# Fitting a nanobody to a mixed polar and nonpolar surface on HPr

A surface that places oily side chains beside charged ones poses a chemical problem: a binder must exclude water from the former without stranding the latter. The phosphocarrier protein HPr presented such a site, built from helices and adjoining loops, and a nanobody was varied against it by scripted replacements, each made on the current lead. All structures and binding outcomes described here were computed predictions, and none was measured experimentally.

Target sequence: MLEESVTIINKLGLHARAAGKLVETTSRFSCDVTIEKDGRNVDGKSIMAMMMLAAGKGTDITIKTNGEDEEDAIKAIIALINERFGEDE

Starting nanobody: QVQLVESGGGMVQPGGSLRLSCAASGFTFDDTLFSWVRRAPGKGPEWVSTIIEDGDFTSYADSVKGRFTISRDNAKNTLYLQMNSLKPEDTALYYCATFSMEGSVVSVHWGQGTQVTVSS

Predicted complex (target, then binder):
């Protein structure tokens, strides 16, 4: 199991399009993906759960991956977040 | 104001098909997502399917994968759920819902639902 904390840095935060890209990314991997915010752990492959986190710009979240492809998964997720989900700002 | 109106429900035999519609008004489709959620008798809400505003990403609950297809027609502001190979366990009140985020606030709007009953 791998665990990494990251800050949401895009202007709109984990809004509908960003949440969709996140779930598209996490769903490519067979490992378990869990996102923690404020002590709550939610399914990283559920778009409804991602939206309901309400993770705006500046929010710290923790990415947890557990499975055969856990290292590739966590790297992909972190890269997506750090590139602002592909948004210009 | 935001309105969501579902239609297309009815009674069908196992193995049958139905197409649900959800007419949406009172908001822009930009930066929103739509979901179908169902509530079987005596049970809580169960997520069925989600589509993002432009249709590039769709997602389905395992229980409906391969049988249900979500789609949308932006010119008509209408969301669809094509349901094939229906089973008795698909019997439920089906709601469409829209989710949007403004700042750190998530807004959720629901329709009144359309009943789907699958029985022989």
């Amino acid at each position: 199991m791998l665990e990494e904390s990251v800050t949401i840095i895009n202007k709109l935060g984990l809004h509908a399009r960003a949440a969709g890209k996140l779930v598209e990314t996490t769903s490519r991997f067979s490992c378990d993906v869990t996102i923690e915010k404020d002590g709550r752990n939610v399914d990283g492959k559920s778009i409804m759960a991602m939206m309901m986190l309400a993770a705006g710009k500046g929010t710290d979240i923790t990415i947890k991956t557990n499975g055969e492809d856990e290292e590739d998964a966590i790297k992909a997720i972190i890269a997506l977040i750090n590139e602002r989900f592909g948004e210009d700002e | 104001q935001v309105q969501l109106v579902e239609s297309g429900g009815g009674m069908v035999q196992p193995g049958g098909s139905l197409r649900l519609s959800c007419a949406a008004s009172g908001f822009t489709f930009d930066d929103t997502l739509f979901s179908w959620v169902r509530r079987a008798p005596g049970k809580g809400p169960e997520w069925v399917s989600t589509i993002i505003e432009d249709g590039d990403f769709t997602s389905y609950a395992d229980s409906v994968k391969g049988r249900f297809t979500i789609s949308r027609d932006n010119a008509k502001n209408t969301l669809y759920l094509q349901m094939n190979s229906l089973k008795p366990e698909d019997t439920a009140l089906y709601y469409c819902a829209t989710f949007s985020m403004e700042g750190s606030v998530v807004s959720v709007h629901w329709g009144q639902g359309t009943q789907v009953t699958v029985s022989s």

The starting nanobody, which served as the first lead, could not be placed reliably on HPr.

## 1. F57S

The predicted effect of F57S on binding, judged against the starting design, was a reduction. The replacement exchanged an aromatic ring in CDR2 for a small polar group. Lost nonpolar surface may have mattered, but neither design had a dependable pose to confirm this.

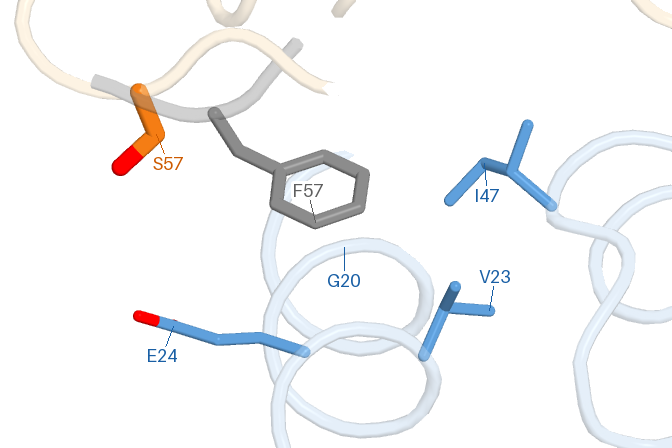
F57S is shown near target G20, V23, E24 and I47, with the old side chain gray, the new one orange and target residues blue. Only one of the repeated predictions is pictured each time, with dashes for its possible hydrogen bonds; the text follows the consensus of the predictions, so the two can differ.

## 2. E53Q

When E53Q was applied, predicted binding stayed flat. The replacement removed a negative charge from CDR2, and the glutamine found no lasting partner on HPr. It was not carried forward.

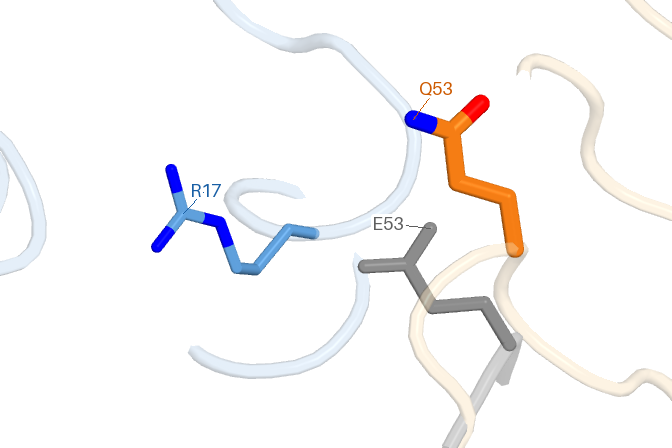
E53Q is shown with target R17.

## 3. I52H/F57K

With I52H/F57K, the nanobody was expected to bind less avidly. Two hydrophobic CDR2 side chains became polar or charged, but the placement remained uncertain, and neither replacement could be blamed individually.

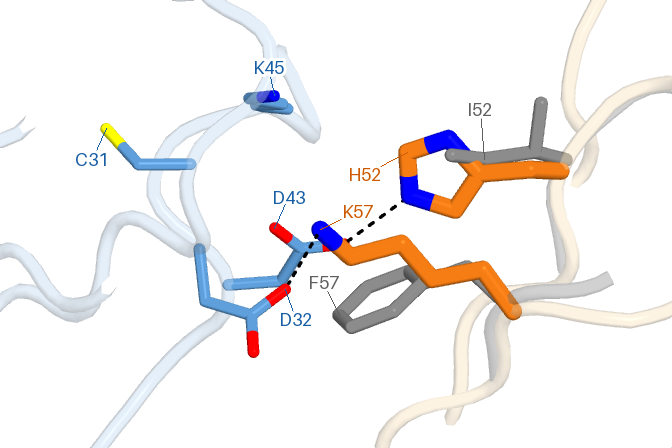
I52H/F57K is shown with target C31, D32, D43 and K45, the old binder superimposed on the new pose.

## 4. L33G/I52T

As for L33G/I52T, the nanobody ended up binding worse in the prediction. Both replacements stripped away nonpolar bulk, from CDR1 and CDR2 respectively, although no trustworthy complex emerged to explain the loss.

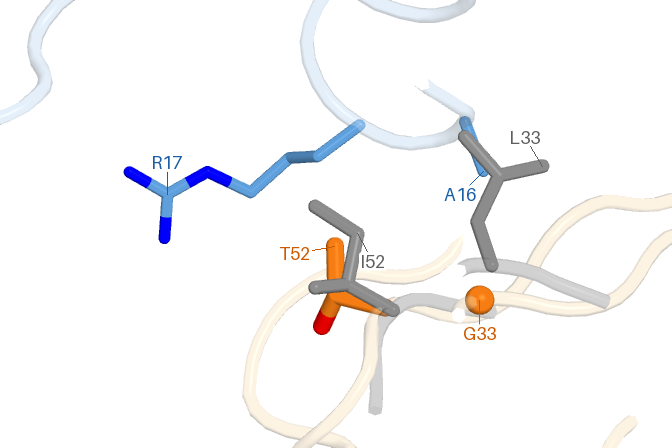
L33G/I52T is shown with target A16 and R17, the old binder superimposed on the new pose.

## 5. D31S/S35T

The modeled complex suggested that D31S/S35T left binding essentially unchanged. In CDR1, the new S31 hydrogen-bonded to target H15 and rested against it, whereas binder T35 made no persistent contact. The starting design remained the current lead.

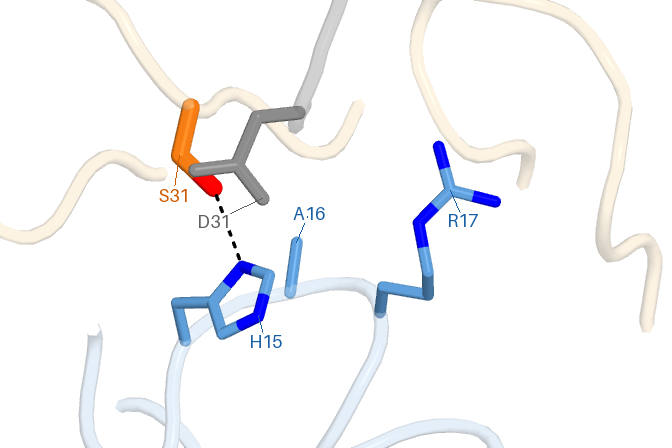
D31S is shown with target H15, A16 and R17.

## 6. F57L/V106L

The computed effect of F57L/V106L was a reduction in binding. Both positions stayed hydrophobic, but CDR2 lost a ring while CDR3 gained a longer side chain. Without a reliable pose, the cause was unresolved.

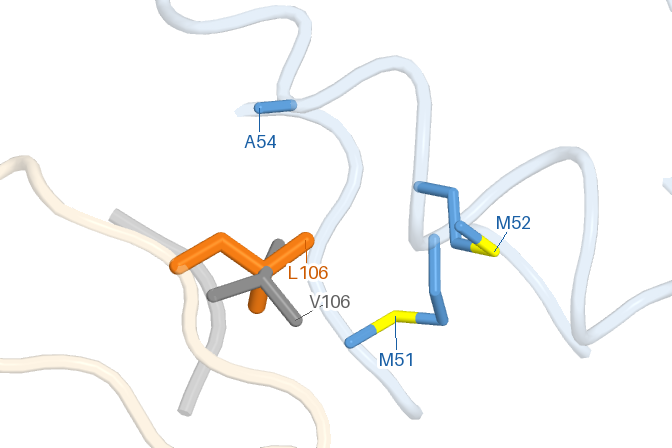
V106L is shown with target M51, M52 and A54.

## 7. L33W/S104R

When L33W/S104R was introduced, predicted binding went down. The pair put a bulky indole in CDR1 and a long cationic side chain in CDR3, and the nanobody's position stayed too uncertain to interpret.

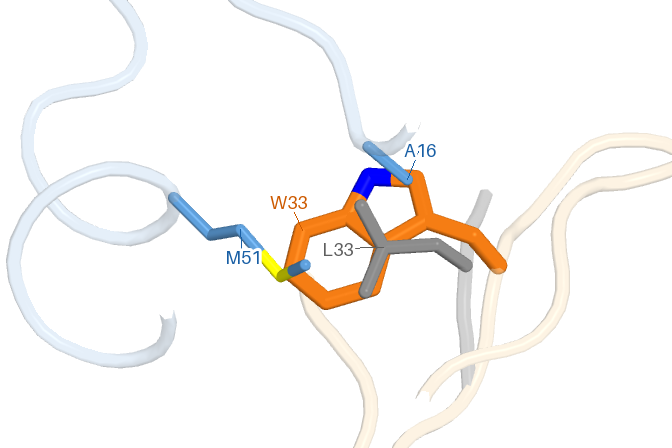
L33W is shown with target A16 and M51, the old binder superimposed on the new pose.

## 8. D31L/M101W

With D31L/M101W, the nanobody was predicted to hold HPr less tightly. CDR1 lost a carboxylate and CDR3 traded a flexible chain for a large ring system, again without dependable contacts to explain the result.

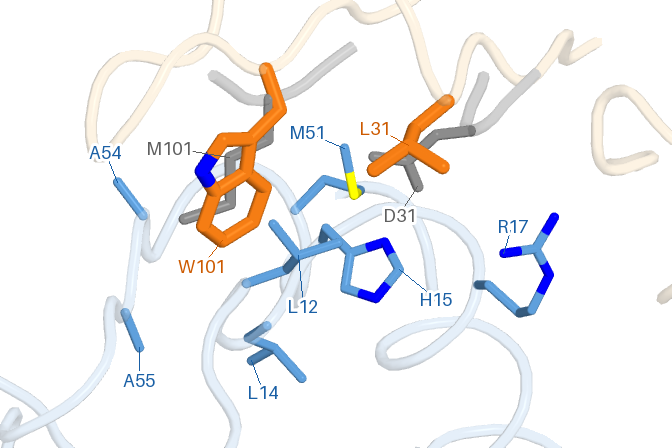
D31L/M101W is shown with target L12, L14, H15, R17, M51, A54 and A55.

## 9. M101L/E102I

As for M101L/E102I, the nanobody ended up with better predicted binding, and this variant became the current lead. In a complex that was now interpretable, L101 of CDR3 nestled against target loop residues G13, L14, H15 and A54, while binder I102 had no stable partner. A branched hydrophobe plausibly suited those loops, but removal of the neighboring charge may also have contributed.

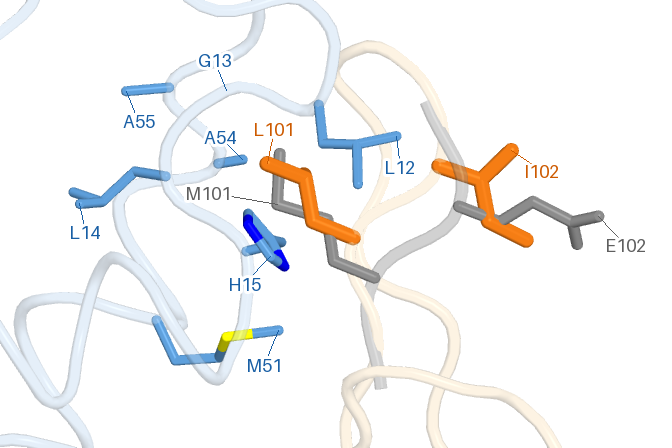
M101L/E102I is shown with target L12, G13, L14, H15, M51, A54 and A55.

## 10. S100K

The modeled complex suggested that S100K tightened binding, and it was carried forward. This CDR3 lysine only grazed target M51, as the serine had. Elsewhere, binder D31 gained hydrogen bonds to the backbone of target A16 and R17, and binder I52 settled against target A16. The benefit therefore seemed indirect, perhaps arising from a change in how the loops were seated.

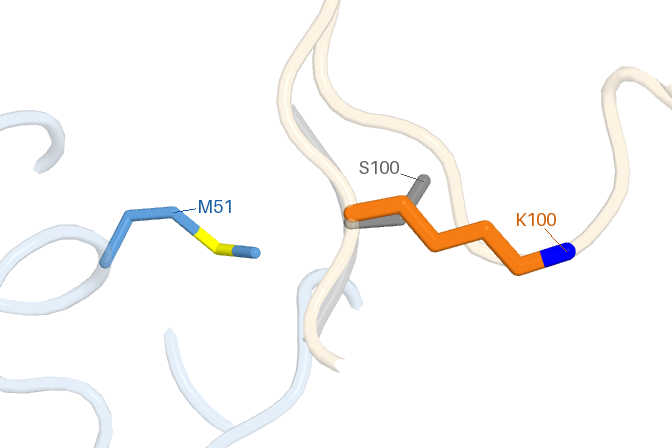
S100K is shown with target M51.

## 11. F99Y

The predicted effect of F99Y, judged against the current lead, was a large reduction in binding. Either ring at this CDR3 position lay against target M48, M51 and M52, so the contacts alone did not explain the loss. One likely cost was burying a hydroxyl among methionines, which offer little to replace its hydrogen bonds with water.

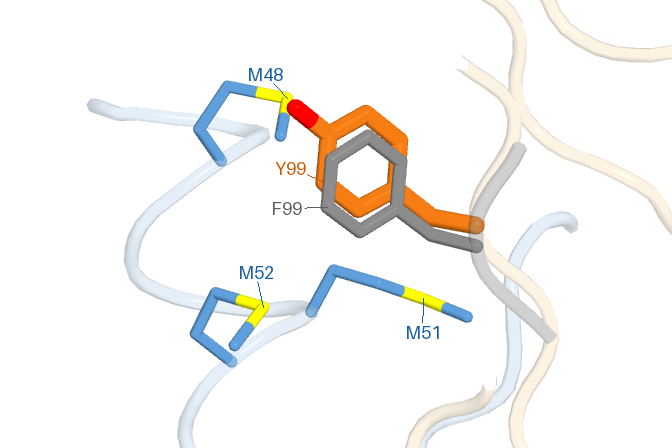
F99Y is shown with target M48, M51 and M52.

## 12. D31F/S35V

When D31F/S35V was applied, predicted binding fell steeply. Binder F31 leaned on target L12 and H15 but lacked the aspartate's hydrogen bonds to H15 and to the backbone of A16 and R17. Binder V35 pressed against target M48, which the serine had only brushed, and binder I52 gained contact with target R17. The added packing apparently could not repay the lost hydrogen bonds, although the two replacements were not tested separately.

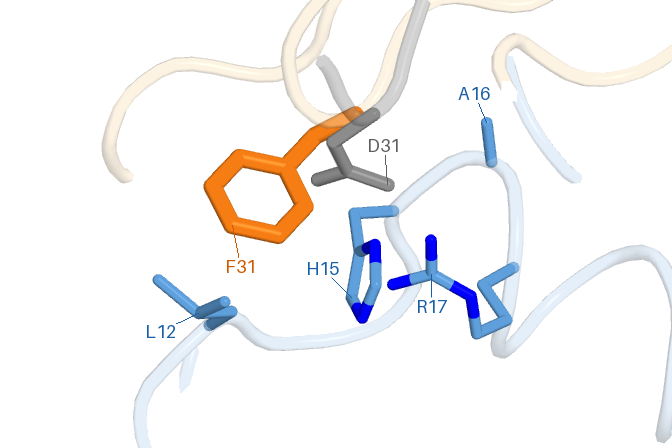
D31F is shown with target L12, H15, A16 and R17.

## 13. F99M

With F99M, the nanobody was expected to bind much as before, and the current lead kept its phenylalanine. The methionine still met target M48, M51 and M52. Binder V37 gained packing against target M48, while binder V106 lost its packing against target A54. Together with F99Y, this implied that nonpolar character mattered more here than aromaticity.

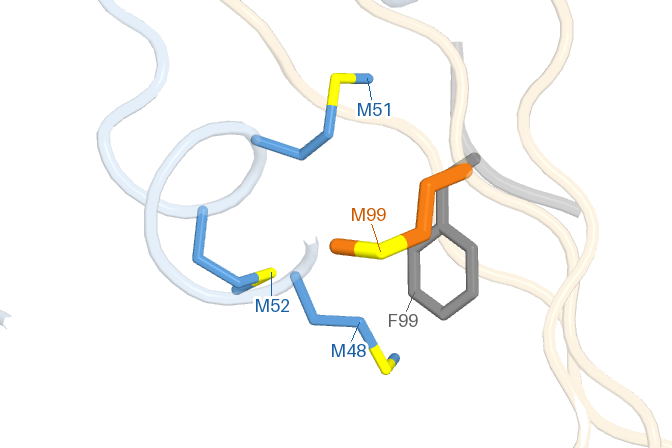
F99M is shown with target M48, M51 and M52.

## 14. E53D

As for E53D, the nanobody ended up binding better in the model, and the replacement was retained. The shorter CDR2 acid preserved the salt bridge to target R17 and now also packed against that arginine, as did binder I52. Removing a methylene may have drawn the loop closer while keeping the charge, a combination that E53Q had not offered in the starting design.

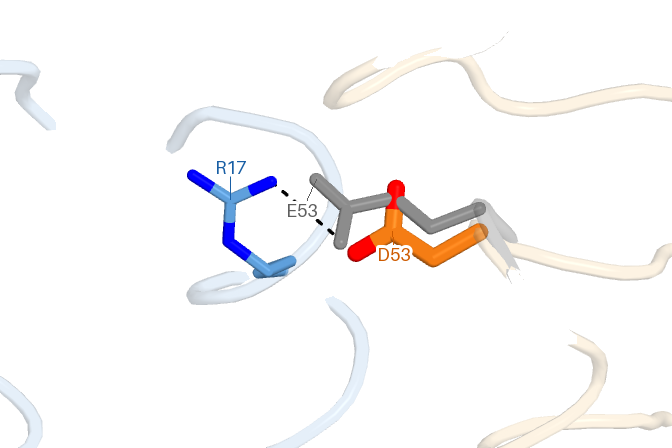
E53D is shown with target R17.

## 15. S104G

The modeled complex suggested that S104G greatly loosened binding. The CDR3 serine had merely skimmed target A54 and G56, and the glycine skimmed A54 alone. Farther away, however, packing was lost between binder L33 and target M48, and between binder F99 and target M51. Glycine's backbone freedom may have unsettled a loop shape that supported the wider interface.

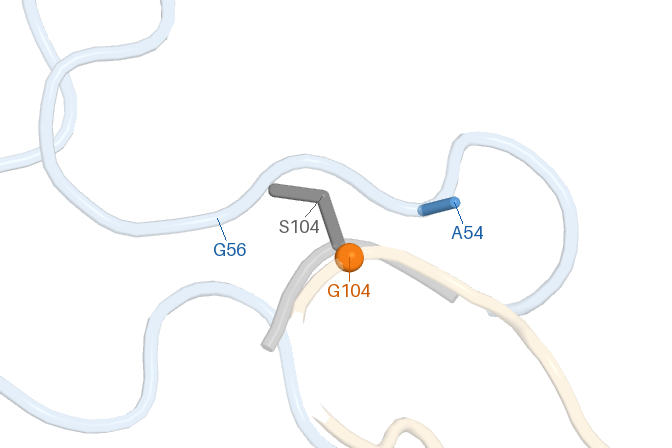
S104G is shown with target A54 and G56.

## 16. V106L

The computed effect of V106L on binding was neutral, and it was not adopted. The CDR3 valine had covered target M52 and A54, whereas the leucine covered M51 and M52, an apparently even trade. This cast suspicion on F57L in round 6, although that round had used a different background.

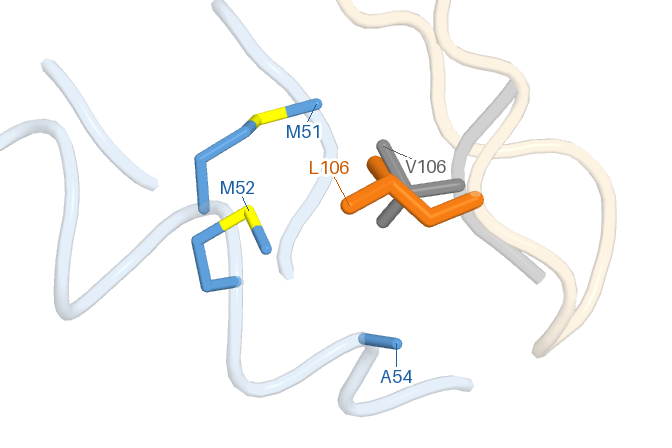
V106L is shown with target M51, M52 and A54.

## 17. F29T/V108Q

When F29T/V108Q was applied, predicted binding went up, and the pair entered the current lead. Position 29 in CDR1 had no sustained contact before or after. In CDR3, Q108 lightly touched target M52, where the valine had made no lasting contact, and binder L33 lost its packing against target M48. These contacts did not account for the gain, and neither replacement could be credited alone.

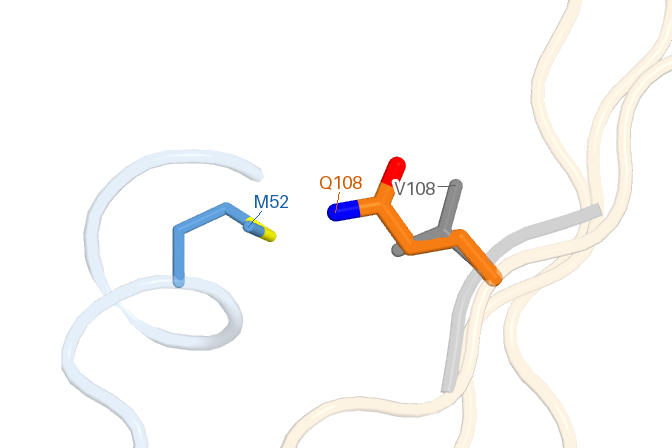
V108Q is shown with target M52.

## The resulting design and the preferences of the site

The best design overall carried F29T/E53D/S100K/M101L/E102I/V108Q. It had a confidently modeled interface and was predicted to bind far better than the starting nanobody.

Final sequence: QVQLVESGGGMVQPGGSLRLSCAASGFTTDDTLFSWVRRAPGKGPEWVSTIIDDGDFTSYADSVKGRFTISRDNAKNTLYLQMNSLKPEDTALYYCATFKLIGSVVSQHWGQGTQVTVSS

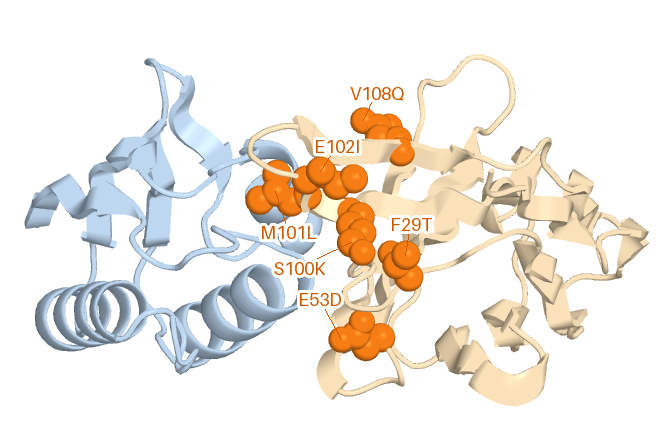
The whole final complex is shown with HPr pale blue, the nanobody pale orange and side chains that differ from the start as orange spheres.

At the polar part of the site, the predictions favored short acidic side chains. Binder D30, D31 and D53 all formed salt bridges with target R17, and D31 also hydrogen-bonded to target H15 and the backbone of A16 and R17.

Elsewhere they favored hydrophobic cover. Binder position 99 suited phenylalanine or methionine against target M48, M51 and M52. Binder L101 met target L14, H15 and A54, and binder position 106 accepted valine or leucine beside target M52. Binder L33, T50, I52, F57 and framework W47 surrounded target I47, with the F57 ring extending to target G20, V23 and E24. Lysine was preferred to serine at binder position 100 despite scant contact.

The predictions argued against tyrosine at binder position 99, serine at 57 and glycine at 104, and, on evidence from paired replacements only, against a hydrophobe at 31. Overall, they favored a binder that kept its acids beside the target's histidine and arginine, laid nonpolar side chains over the methionines, and preserved the CDR3 residues that appeared to hold this arrangement in place.